# Reading a nanobody's interface on a methionine aminopeptidase

Q: What is the target?

A: It is a methionine aminopeptidase from the Parcubacteria group, an enzyme of the family that trims the first methionine from new proteins. The sequence may be one domain of it.

Target sequence: MIAKTKKEIDILREGGRRLATHLQELSKMVKPGVTAHELEEKARAMVERDGDTPAFLHYRDSRAGDPYPSALCVSINDVIVHSPASENGGVIAEGDVVSLDFGIKHKGFYTDHAVTLIAGKKRDPKDEQMVKATYEATEAGIAAARLGNTTGDIGEAVEKVAKKYGLGFPKNLSGHGVGKKVHEEPHVPNYRDPRFDEPLEEGLVIAIEPMFARGSGDLYVDDDGHSYRTKDGSRTAHVEHTIIVTKNGPEILTKV

Q: Where does the binder sit?

A: The site combines two helical stretches (around Q24 to K28 and P125 to E139), a strand (V115 to A119) and the loop after it (G120 to K122). Greasy residues such as V115, L117, I118 and V131 lie among charged ones such as K121, K122, E128 and K132. The binder is a nanobody, numbered sequentially along the chain shown, and it reaches the site with its three variable loops, CDR1 to CDR3.

Starting nanobody: QVQLVESGGGLVQAGGSLRLSCAVSGRLSRFGAFGWFRQAPGKEREFVAGIIVWLDITYVADSAKGRFTISRDNAKNSVYLQMDSLKPEDTALYYCAADIFGYSTNVDDEDDYDYWGQGTQVTVSS

Folding the sequences together gives this model.
Amino acid sequence: MIAKTKKEIDILREGGRRLATHLQELSKMVKPGVTAHELEEKARAMVERDGDTPAFLHYRDSRAGDPYPSALCVSINDVIVHSPASENGGVIAEGDVVSLDFGIKHKGFYTDHAVTLIAGKKRDPKDEQMVKATYEATEAGIAAARLGNTTGDIGEAVEKVAKKYGLGFPKNLSGHGVGKKVHEEPHVPNYRDPRFDEPLEEGLVIAIEPMFARGSGDLYVDDDGHSYRTKDGSRTAHVEHTIIVTKNGPEILTKV
Amino acid sequence: QVQLVESGGGLVQAGGSLRLSCAVSGRLSRFGAFGWFRQAPGKEREFVAGIIVWLDITYVADSAKGRFTISRDNAKNSVYLQMDSLKPEDTALYYCAADIFGYSTNVDDEDDYDYWGQGTQVTVSS
Repeated sequence: MIAKTKKEIDILREGGRRLATHLQELSKMVKPGVTAHELEEKARAMVERDGDTPAFLHYRDSRAGDPYPSALCVSINDVIVHSPASENGGVIAEGDVVSLDFGIKHKGFYTDHAVTLIAGKKRDPKDEQMVKATYEATEAGIAAARLGNTTGDIGEAVEKVAKKYGLGFPKNLSGHGVGKKVHEEPHVPNYRDPRFDEPLEEGLVIAIEPMFARGSGDLYVDDDGHSYRTKDGSRTAHVEHTIIVTKNGPEILTKV
Repeated sequence: QVQLVESGGGLVQAGGSLRLSCAVSGRLSRFGAFGWFRQAPGKEREFVAGIIVWLDITYVADSAKGRFTISRDNAKNSVYLQMDSLKPEDTALYYCAADIFGYSTNVDDEDDYDYWGQGTQVTVSS
């Protein structure tokens, strides 16, 4: 959306703050032995307690698409995004790379946020580097989200970090506009893509979400019809913020 | 290289407050986590408080819970320890530490910290 009024912006700020608070609480639960189902139950309870609505639950990309079966995405290791936490029978293991992706609707407006952690003490240094690079790329993409720039400039900033660390990334997934719906125009690429080079306007609300893999980043959709998994089995990380473009630069909405 | 410089220590009466500062020679977002540790004479170094930078999640040791608060200022490249209701038992040399890869919930493990300051003395008189 393009937020035009102080009221719209204040609602987006509060929704983003609540969502970031929820992901902080969920992140504290990420330990060996915890199930994706336990994380889903906590996510639903927190949103219900606040009087908000889960953004992903029953979401459809099209009228013919299957509705998303959970409030929370818990994507582990070679699953890069969209693993439904209510349908995932997985138990978090020592050294797992765990991405939590969550969205809420607060007073009619959506925000979207994802974080990545490594569970336990036994961590692969290459996974640690990948997770660090994914956060660094998110920061770089946000810093590029200024008036006078385009969505292509965001993609270039993210891509430079991927190349710096020798990481793969999918070409068929992107960030997006957000606010009135959970997924809106524009596409926000994670690389310089000439097809998606939209001017950044004041008040534009977008999700910037780098997705990195230790391998090629080529994906397939798993048997559950939702989870994106690497074809080569390589481990992955996903980080996402919802931001608003202001005259003074980008403002992160999904922060405490 | 990376430098961490602690300041704000000193002598304070029991029940008083101090604010420790850790000046970092670079952007805080370069690191996954920061921690404050302390070592009293004749004791092992122990965790006091920590912060996971990207997530902005804070942890405080049980001995300091409700009295100490860790925070940061990205613009000043600084990490802080606000210490309230100080006790003689808080007398120690206080260290700031940084962990490049602090993307887990194990912020209290000193072995994970790559860079350490020289420390600042806090002395709490009864």

Q: How are the candidates judged?

A: Structures and outcomes alike are computed, not measured: each effect on binding is inferred from how a structure prediction model rates the interface. Every candidate is compared with the best design so far, and its substitutions are kept only if it does better.

## 1. R27->H with F101->R

Q: In CDR1, R27 only grazes the target's E139; in CDR3, F101 lies against the target's E128 and K132. What happens when R27->H and F101->R are made together?

A: The candidate is predicted to bind more weakly, and the best design so far stands. Neither new side chain is placed with confidence. One likely factor is that arginine at 101 puts a positive charge near K132, though the pair cannot be separated.

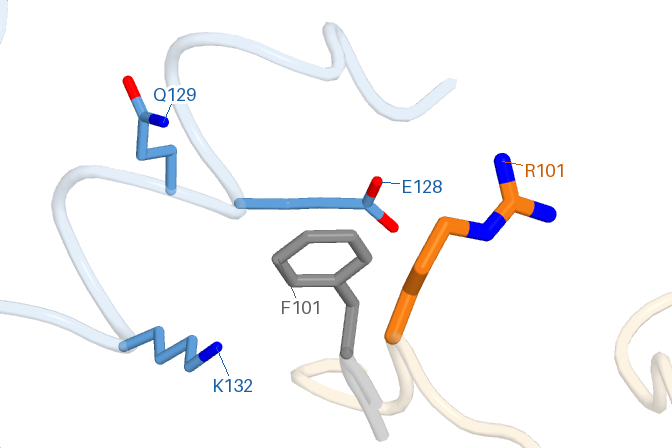
Close-up of F101->R with the target's E128, Q129 and K132; the old side chain is gray, the new one orange and the target's residues blue. These views use one predicted model apiece and draw its polar contacts as dashes; the text goes by what most predictions agree on, which may be fewer bonds.

## 2. Y59->D with D109->L

Q: Y59 in CDR2 makes slight contact with the target's K28, and D109 in CDR3 makes slight contact with K121. What do Y59->D and D109->L do?

A: The modelled interaction gets weaker, so neither substitution is kept. The model is unsure where both new residues sit. D109->L removes a negative charge near a lysine, which may contribute, but Y59->D adds one near another lysine, so charge alone does not explain the result.

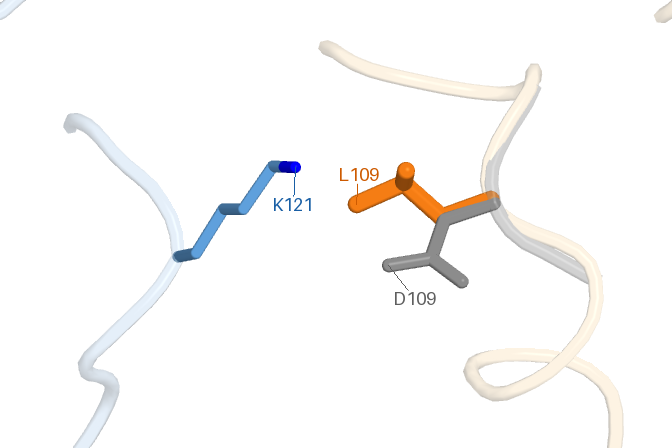
Close-up of D109->L, laid onto the earlier design's pose, with the target's K121.

## 3. D112->L

Q: D112, late in CDR3, forms a salt bridge with the target's R123. What if this one residue changes, D112->L?

A: This substitution is predicted to weaken binding, and D112 stays. Leucine has no confident position. Since nothing else changes, the loss belongs to this position, and the likely reason is that an uncharged side chain cannot pair with R123.

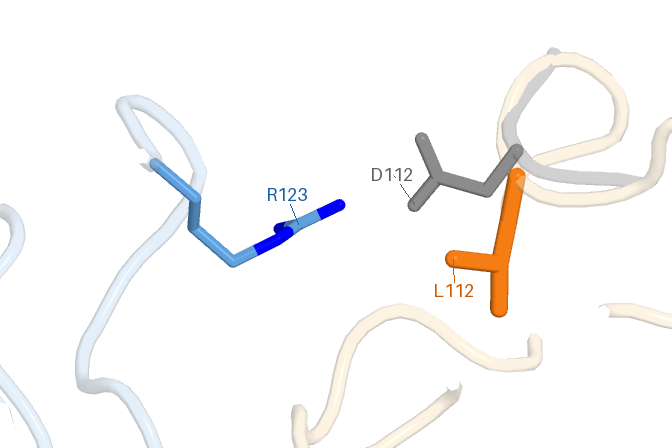
Close-up of D112->L, laid onto the earlier design's pose, with the target's R123.

## 4. Y59->F with D109->G

Q: The two positions of candidate 2 return, with Y59 still grazing K28 and D109 still grazing K121. How do Y59->F and D109->G compare?

A: Predicted binding is about the same, so the best design so far is unchanged. F59 now rests against K28, while G109 has no steady contact. Nearby, the side chains of S104 and T105 gain hydrogen bonds to the target's backbone (S104 to I118 and G120, T105 to V30), and N106 loses its own to G120. Gains and losses may roughly cancel.

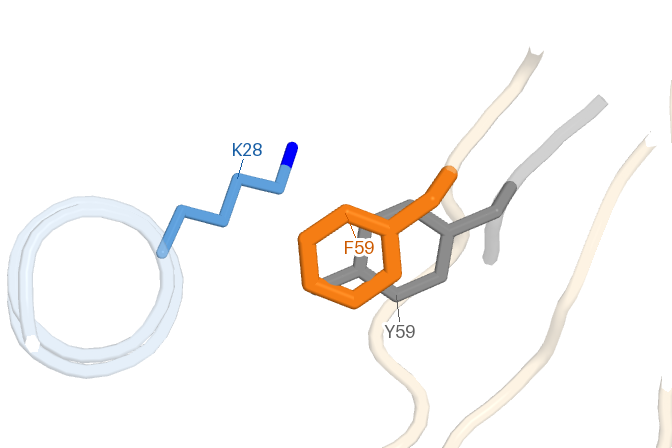
Close-up of Y59->F with the target's K28.

## 5. W54->Y with D112->L

Q: W54 in CDR2 packs against the target's Y135, and D112 holds its salt bridge with R123. What follows from W54->Y and D112->L?

A: Together they are predicted to impair binding, and both are dropped. Neither new residue is confidently placed. D112->L already did harm alone, so this result says little about tyrosine at 54.

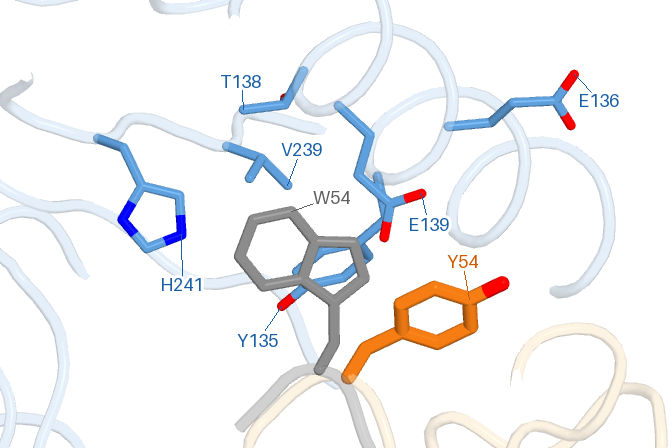
Close-up of W54->Y with the target's Y135, E136, T138, E139, V239 and H241.

## 6. L55->Y with F101->Y

Q: L55 in CDR2 packs on the target's V115 and L117, and its backbone hydrogen-bonds to Q24. F101 lies against E128 and K132. Can tyrosine serve at both positions, through L55->Y and F101->Y?

A: The model predicts weaker binding, and the best design so far is kept. It finds no dependable position for either tyrosine. At 55, a larger and more polar side chain may suit the greasy V115 and L117 poorly, but the two effects are not separated.

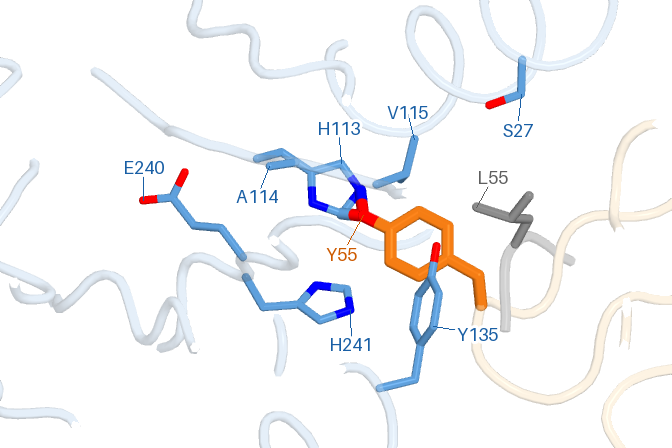
Close-up of L55->Y with the target's S27, H113, A114, V115, Y135, E240 and H241.

## 7. R30->Q with D56->L

Q: R30 in CDR1 and D56 in CDR2 both reach the target through their backbones, with hydrogen bonds to K132 and Q24 respectively. Do their side chains matter when R30->Q and D56->L are made?

A: Apparently so, because the modelled interaction gets weaker and neither substitution is carried forward. Both new residues lack a trustworthy pose. The recorded contacts are backbone ones, so they do not show why the side chains count.

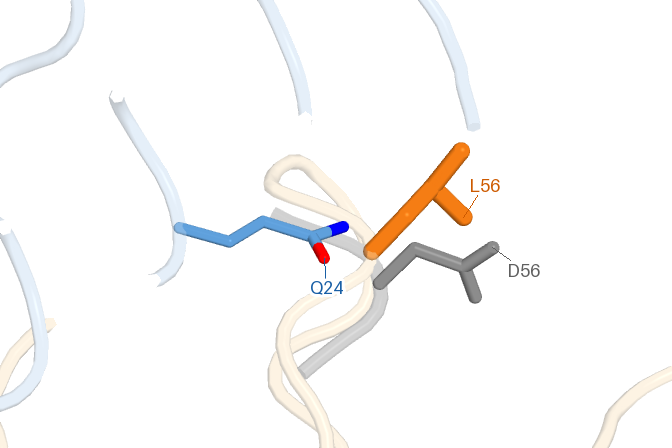
Close-up of D56->L with the target's Q24.

## 8. I100->E with Y103->F

Q: I100 in CDR3 packs on the target's K132. Y103, nearby, packs on V131, K132 and Y135 and shares a backbone-to-backbone hydrogen bond with I118. What do I100->E and Y103->F change?

A: This candidate is predicted to bind more tightly, and both substitutions are carried forward. E100 forms a salt bridge with K132, while F103 keeps every contact Y103 had. N106 no longer packs on K121. The new pairing of opposite charges is the likeliest source of the gain, although the two changes were not tested apart.

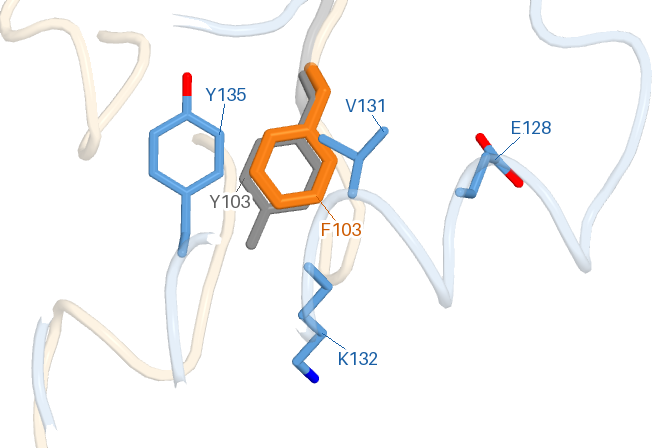
Close-up of Y103->F with the target's E128, V131, K132 and Y135.

## 9. E100->G with F101->A

Q: E100 now bridges to K132, and F101 packs on E128 and K132. What remains after E100->G and F101->A trim both side chains?

A: Predicted binding is far weaker, and E100 and F101 stay. Neither trimmed position is confidently modelled. Glycine offers no charge for K132 and alanine far less surface than phenylalanine, so both losses may matter.

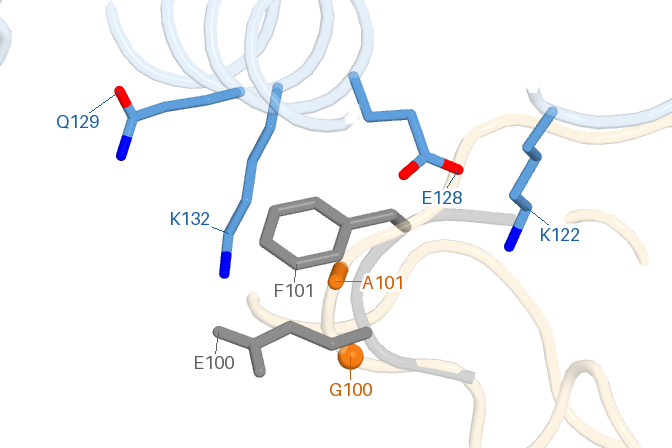
Close-up of F101->A and E100->G, laid onto the earlier design's pose, with the target's K122, E128, Q129 and K132.

## 10. F103->W with T105->I

Q: F103 packs on V131, K132 and Y135 and keeps its backbone link to I118. T105 brushes S27, V30 and K31 of the target. Is there room for F103->W and T105->I?

A: The pair is predicted to weaken binding greatly, so neither is adopted. The model loses confidence in both positions. Both new side chains are bulkier, and crowding is a plausible cause, but which one is responsible stays open.

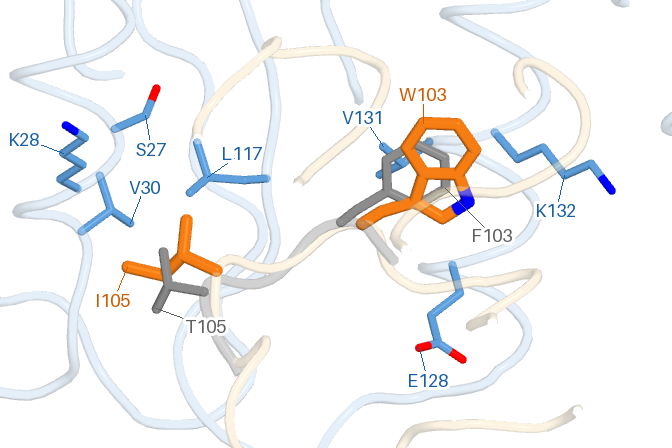
Close-up of F103->W and T105->I with the target's S27, K28, V30, L117, E128, V131 and K132.

## 11. D56->Y with F101->V

Q: D56 offers a backbone hydrogen bond to Q24, and F101 packs on E128 and K132. How do D56->Y and F101->V fare?

A: Binding is predicted to be weaker, and the best design so far remains. Y56 keeps the bond to Q24, but V101 touches only E128. T105 gains packing on V30 and hydrogen bonds to I118 and G120, while N106 loses its bond to G120. The smaller side chain at 101 may cost useful contact with K132, yet the gains at T105 make the result hard to read from contacts alone.

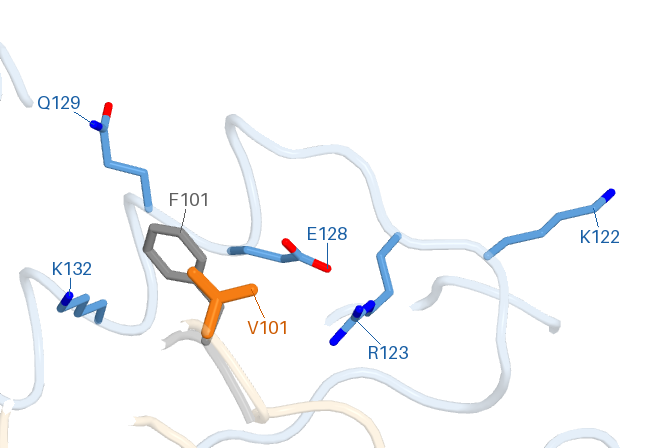
Close-up of F101->V with the target's K122, R123, E128, Q129 and K132.

## 12. F101->P with D112->I

Q: F101 still packs on E128 and K132, while D112 has no steady target contact in the current model. What do F101->P and D112->I bring?

A: They are predicted to impair binding, and both are set aside. P101 keeps only E128, and I112 packs on K121. There are new contacts from T58, F103 and T105, but R30 loses its backbone bond to K132, E100 its salt bridge with K132, and N106 its bond to G120. Losing that charge pair is a likely part of the cost.

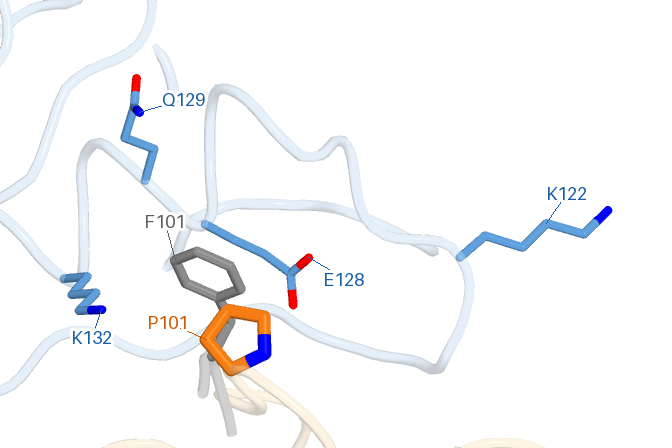
Close-up of F101->P with the target's K122, E128, Q129 and K132.

## 13. W54->F with F103->E

Q: W54 now packs on both Y135 and E139, and F103 on V131, K132 and Y135. What is the effect of W54->F and F103->E?

A: The modelled interaction gets far weaker, and W54 and F103 are retained. Neither replacement has a reliable pose. Glutamate places a charge where F103 met the greasy V131, a probable problem, though the share due to W54->F is unknown.

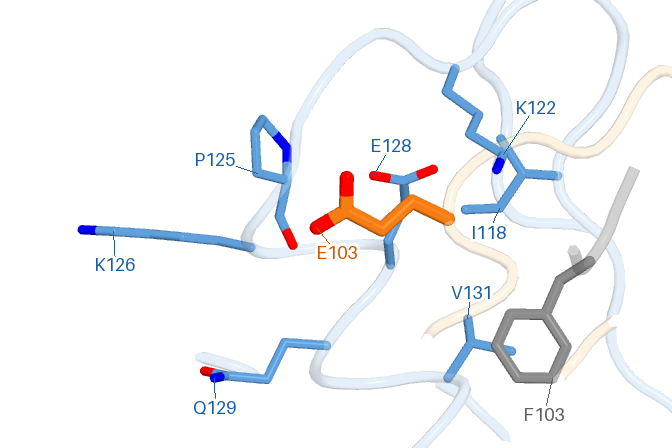
Close-up of F103->E, laid onto the earlier design's pose, with the target's I118, K122, P125, K126, E128, Q129 and V131.

## 14. F103->M

Q: Can a flexible, greasy side chain stand in for the aromatic ring at F103, which packs on V131, K132 and Y135? The only substitution is F103->M.

A: It is predicted to bind more weakly, so phenylalanine stays. M103 keeps the backbone bond to I118 and the packing on V131 and Y135 but loses K132. W54 shifts its packing from E139 to K132. With one change made, the cost belongs to this position, probably because methionine lacks a flat aromatic ring.

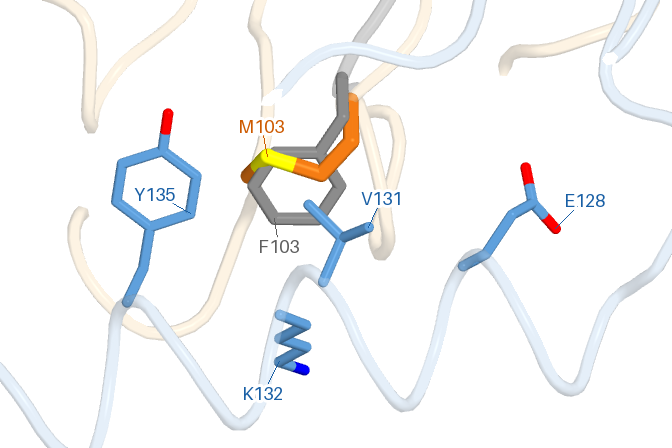
Close-up of F103->M with the target's E128, V131, K132 and Y135.

## 15. F34->M

Q: F34, at the end of CDR1, has no steady contact with the target. Does F34->M make any difference?

A: It does: this single substitution is predicted to improve binding, and M34 is carried forward. M34 does not touch the target steadily either. Elsewhere, F101 gains packing on Q129 and T105 on V30 and L117, while N106 loses its bond to G120. The effect must be indirect, perhaps through small shifts in the loops, and the contacts do not settle how.

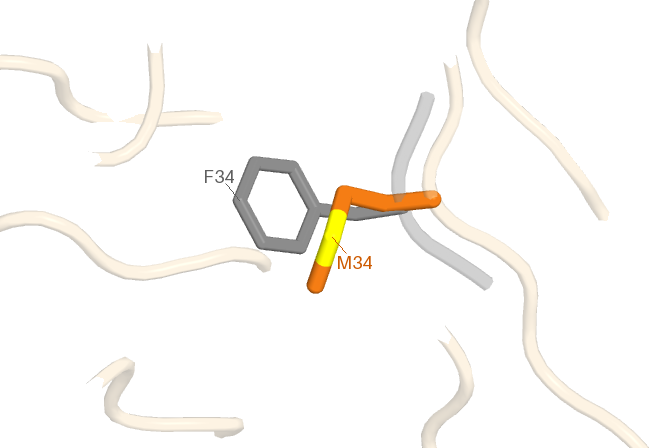
Close-up of F34->M, where no target residue is close enough to be drawn.

## 16. L55->I with F101->L

Q: L55 packs on V115, L117 and Y135, with a backbone bond to Q24. F101 packs on E128, Q129 and K132. What if both become other greasy residues, L55->I and F101->L?

A: The model predicts tighter binding, and both are carried forward. I55 keeps V115 and Y135 but gives up L117 and Q24. L101 keeps E128 and gains a backbone hydrogen bond to K122. That new bond may help offset the lost packing, but the contacts do not divide the credit.

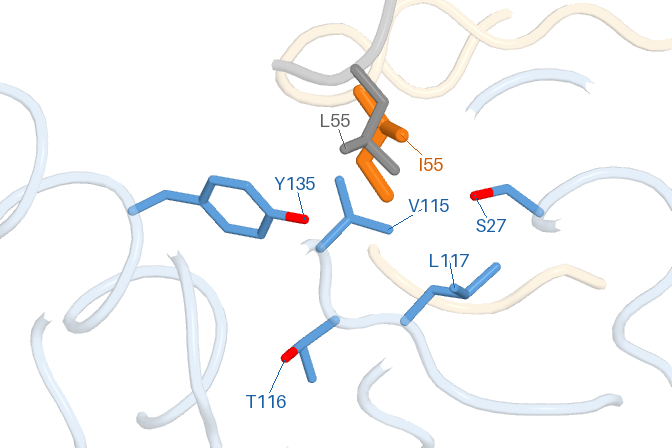
Close-up of L55->I with the target's S27, V115, T116, L117 and Y135.

## 17. I57->L with D112->L

Q: I57 in CDR2 packs on Q24, S27 and K28, and D112 now packs on K122. What comes of I57->L and D112->L?

A: Predicted binding drops sharply, and neither is kept. L57 holds all its old contacts and adds L117, while L112 moves to R123. D99 swaps its salt bridge from K122 to R123, and G102 gains a backbone bond to E128. Losing the negative charge at 112 among basic residues is a plausible cause, but the contact changes do not explain so large a drop.

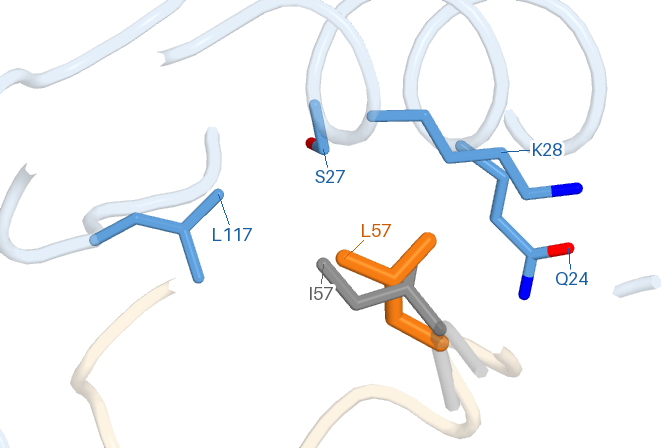
Close-up of I57->L with the target's Q24, S27, K28 and L117.

## The resulting design

Q: Which design ends up best?

A: It is the candidate from section 16, carrying F34->M, L55->I, I100->E, F101->L and Y103->F. It is predicted to bind far more tightly than the starting nanobody, with a confidently modelled interface. Whether it binds in reality is unknown.

Final nanobody: QVQLVESGGGLVQAGGSLRLSCAVSGRLSRFGAMGWFRQAPGKEREFVAGIIVWIDITYVADSAKGRFTISRDNAKNSVYLQMDSLKPEDTALYYCAADELGFSTNVDDEDDYDYWGQGTQVTVSS

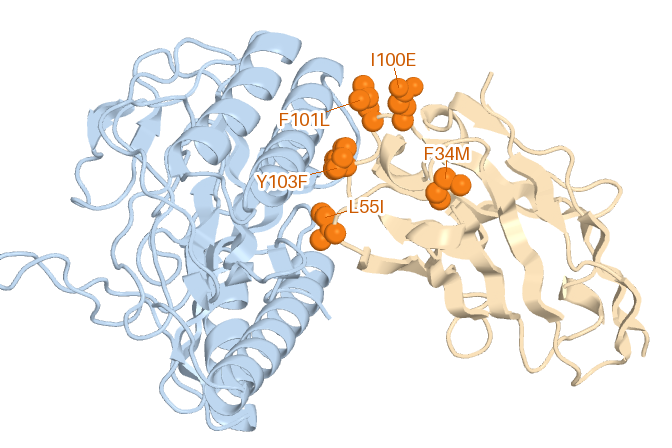
The whole final complex, with the target pale blue, the binder pale orange and the side chains that differ from the start shown as orange spheres.

Q: What does this target want from a binder?

A: The predictions favor a CDR3 that matches both the greasy and the basic parts of the site. Position 103 carries much of the interface and favors phenylalanine, which packs on V131, K132 and Y135: methionine alone does worse, while tryptophan and glutamate fare far worse in pairs. Position 100 favors glutamate, facing K132. Position 101 favors leucine, though only in company with I55; arginine, tyrosine, alanine, valine and proline all appear in weaker pairs. D112 is best left acidic, since leucine is harmful there even alone, and D99 adds a salt bridge with K122.

In CDR2, the predictions favor a mid-sized greasy residue at 55, beside V115 and Y135, and support keeping W54 and I57, though their replacements were tested only in pairs. The same doubt covers R30, D56 and T105. M34 helps without touching the target, so residues behind the interface deserve attention too. What to avoid is removing negative charge near K132 or R123, placing a charge at 103, or assuming that more contacts mean stronger predicted binding.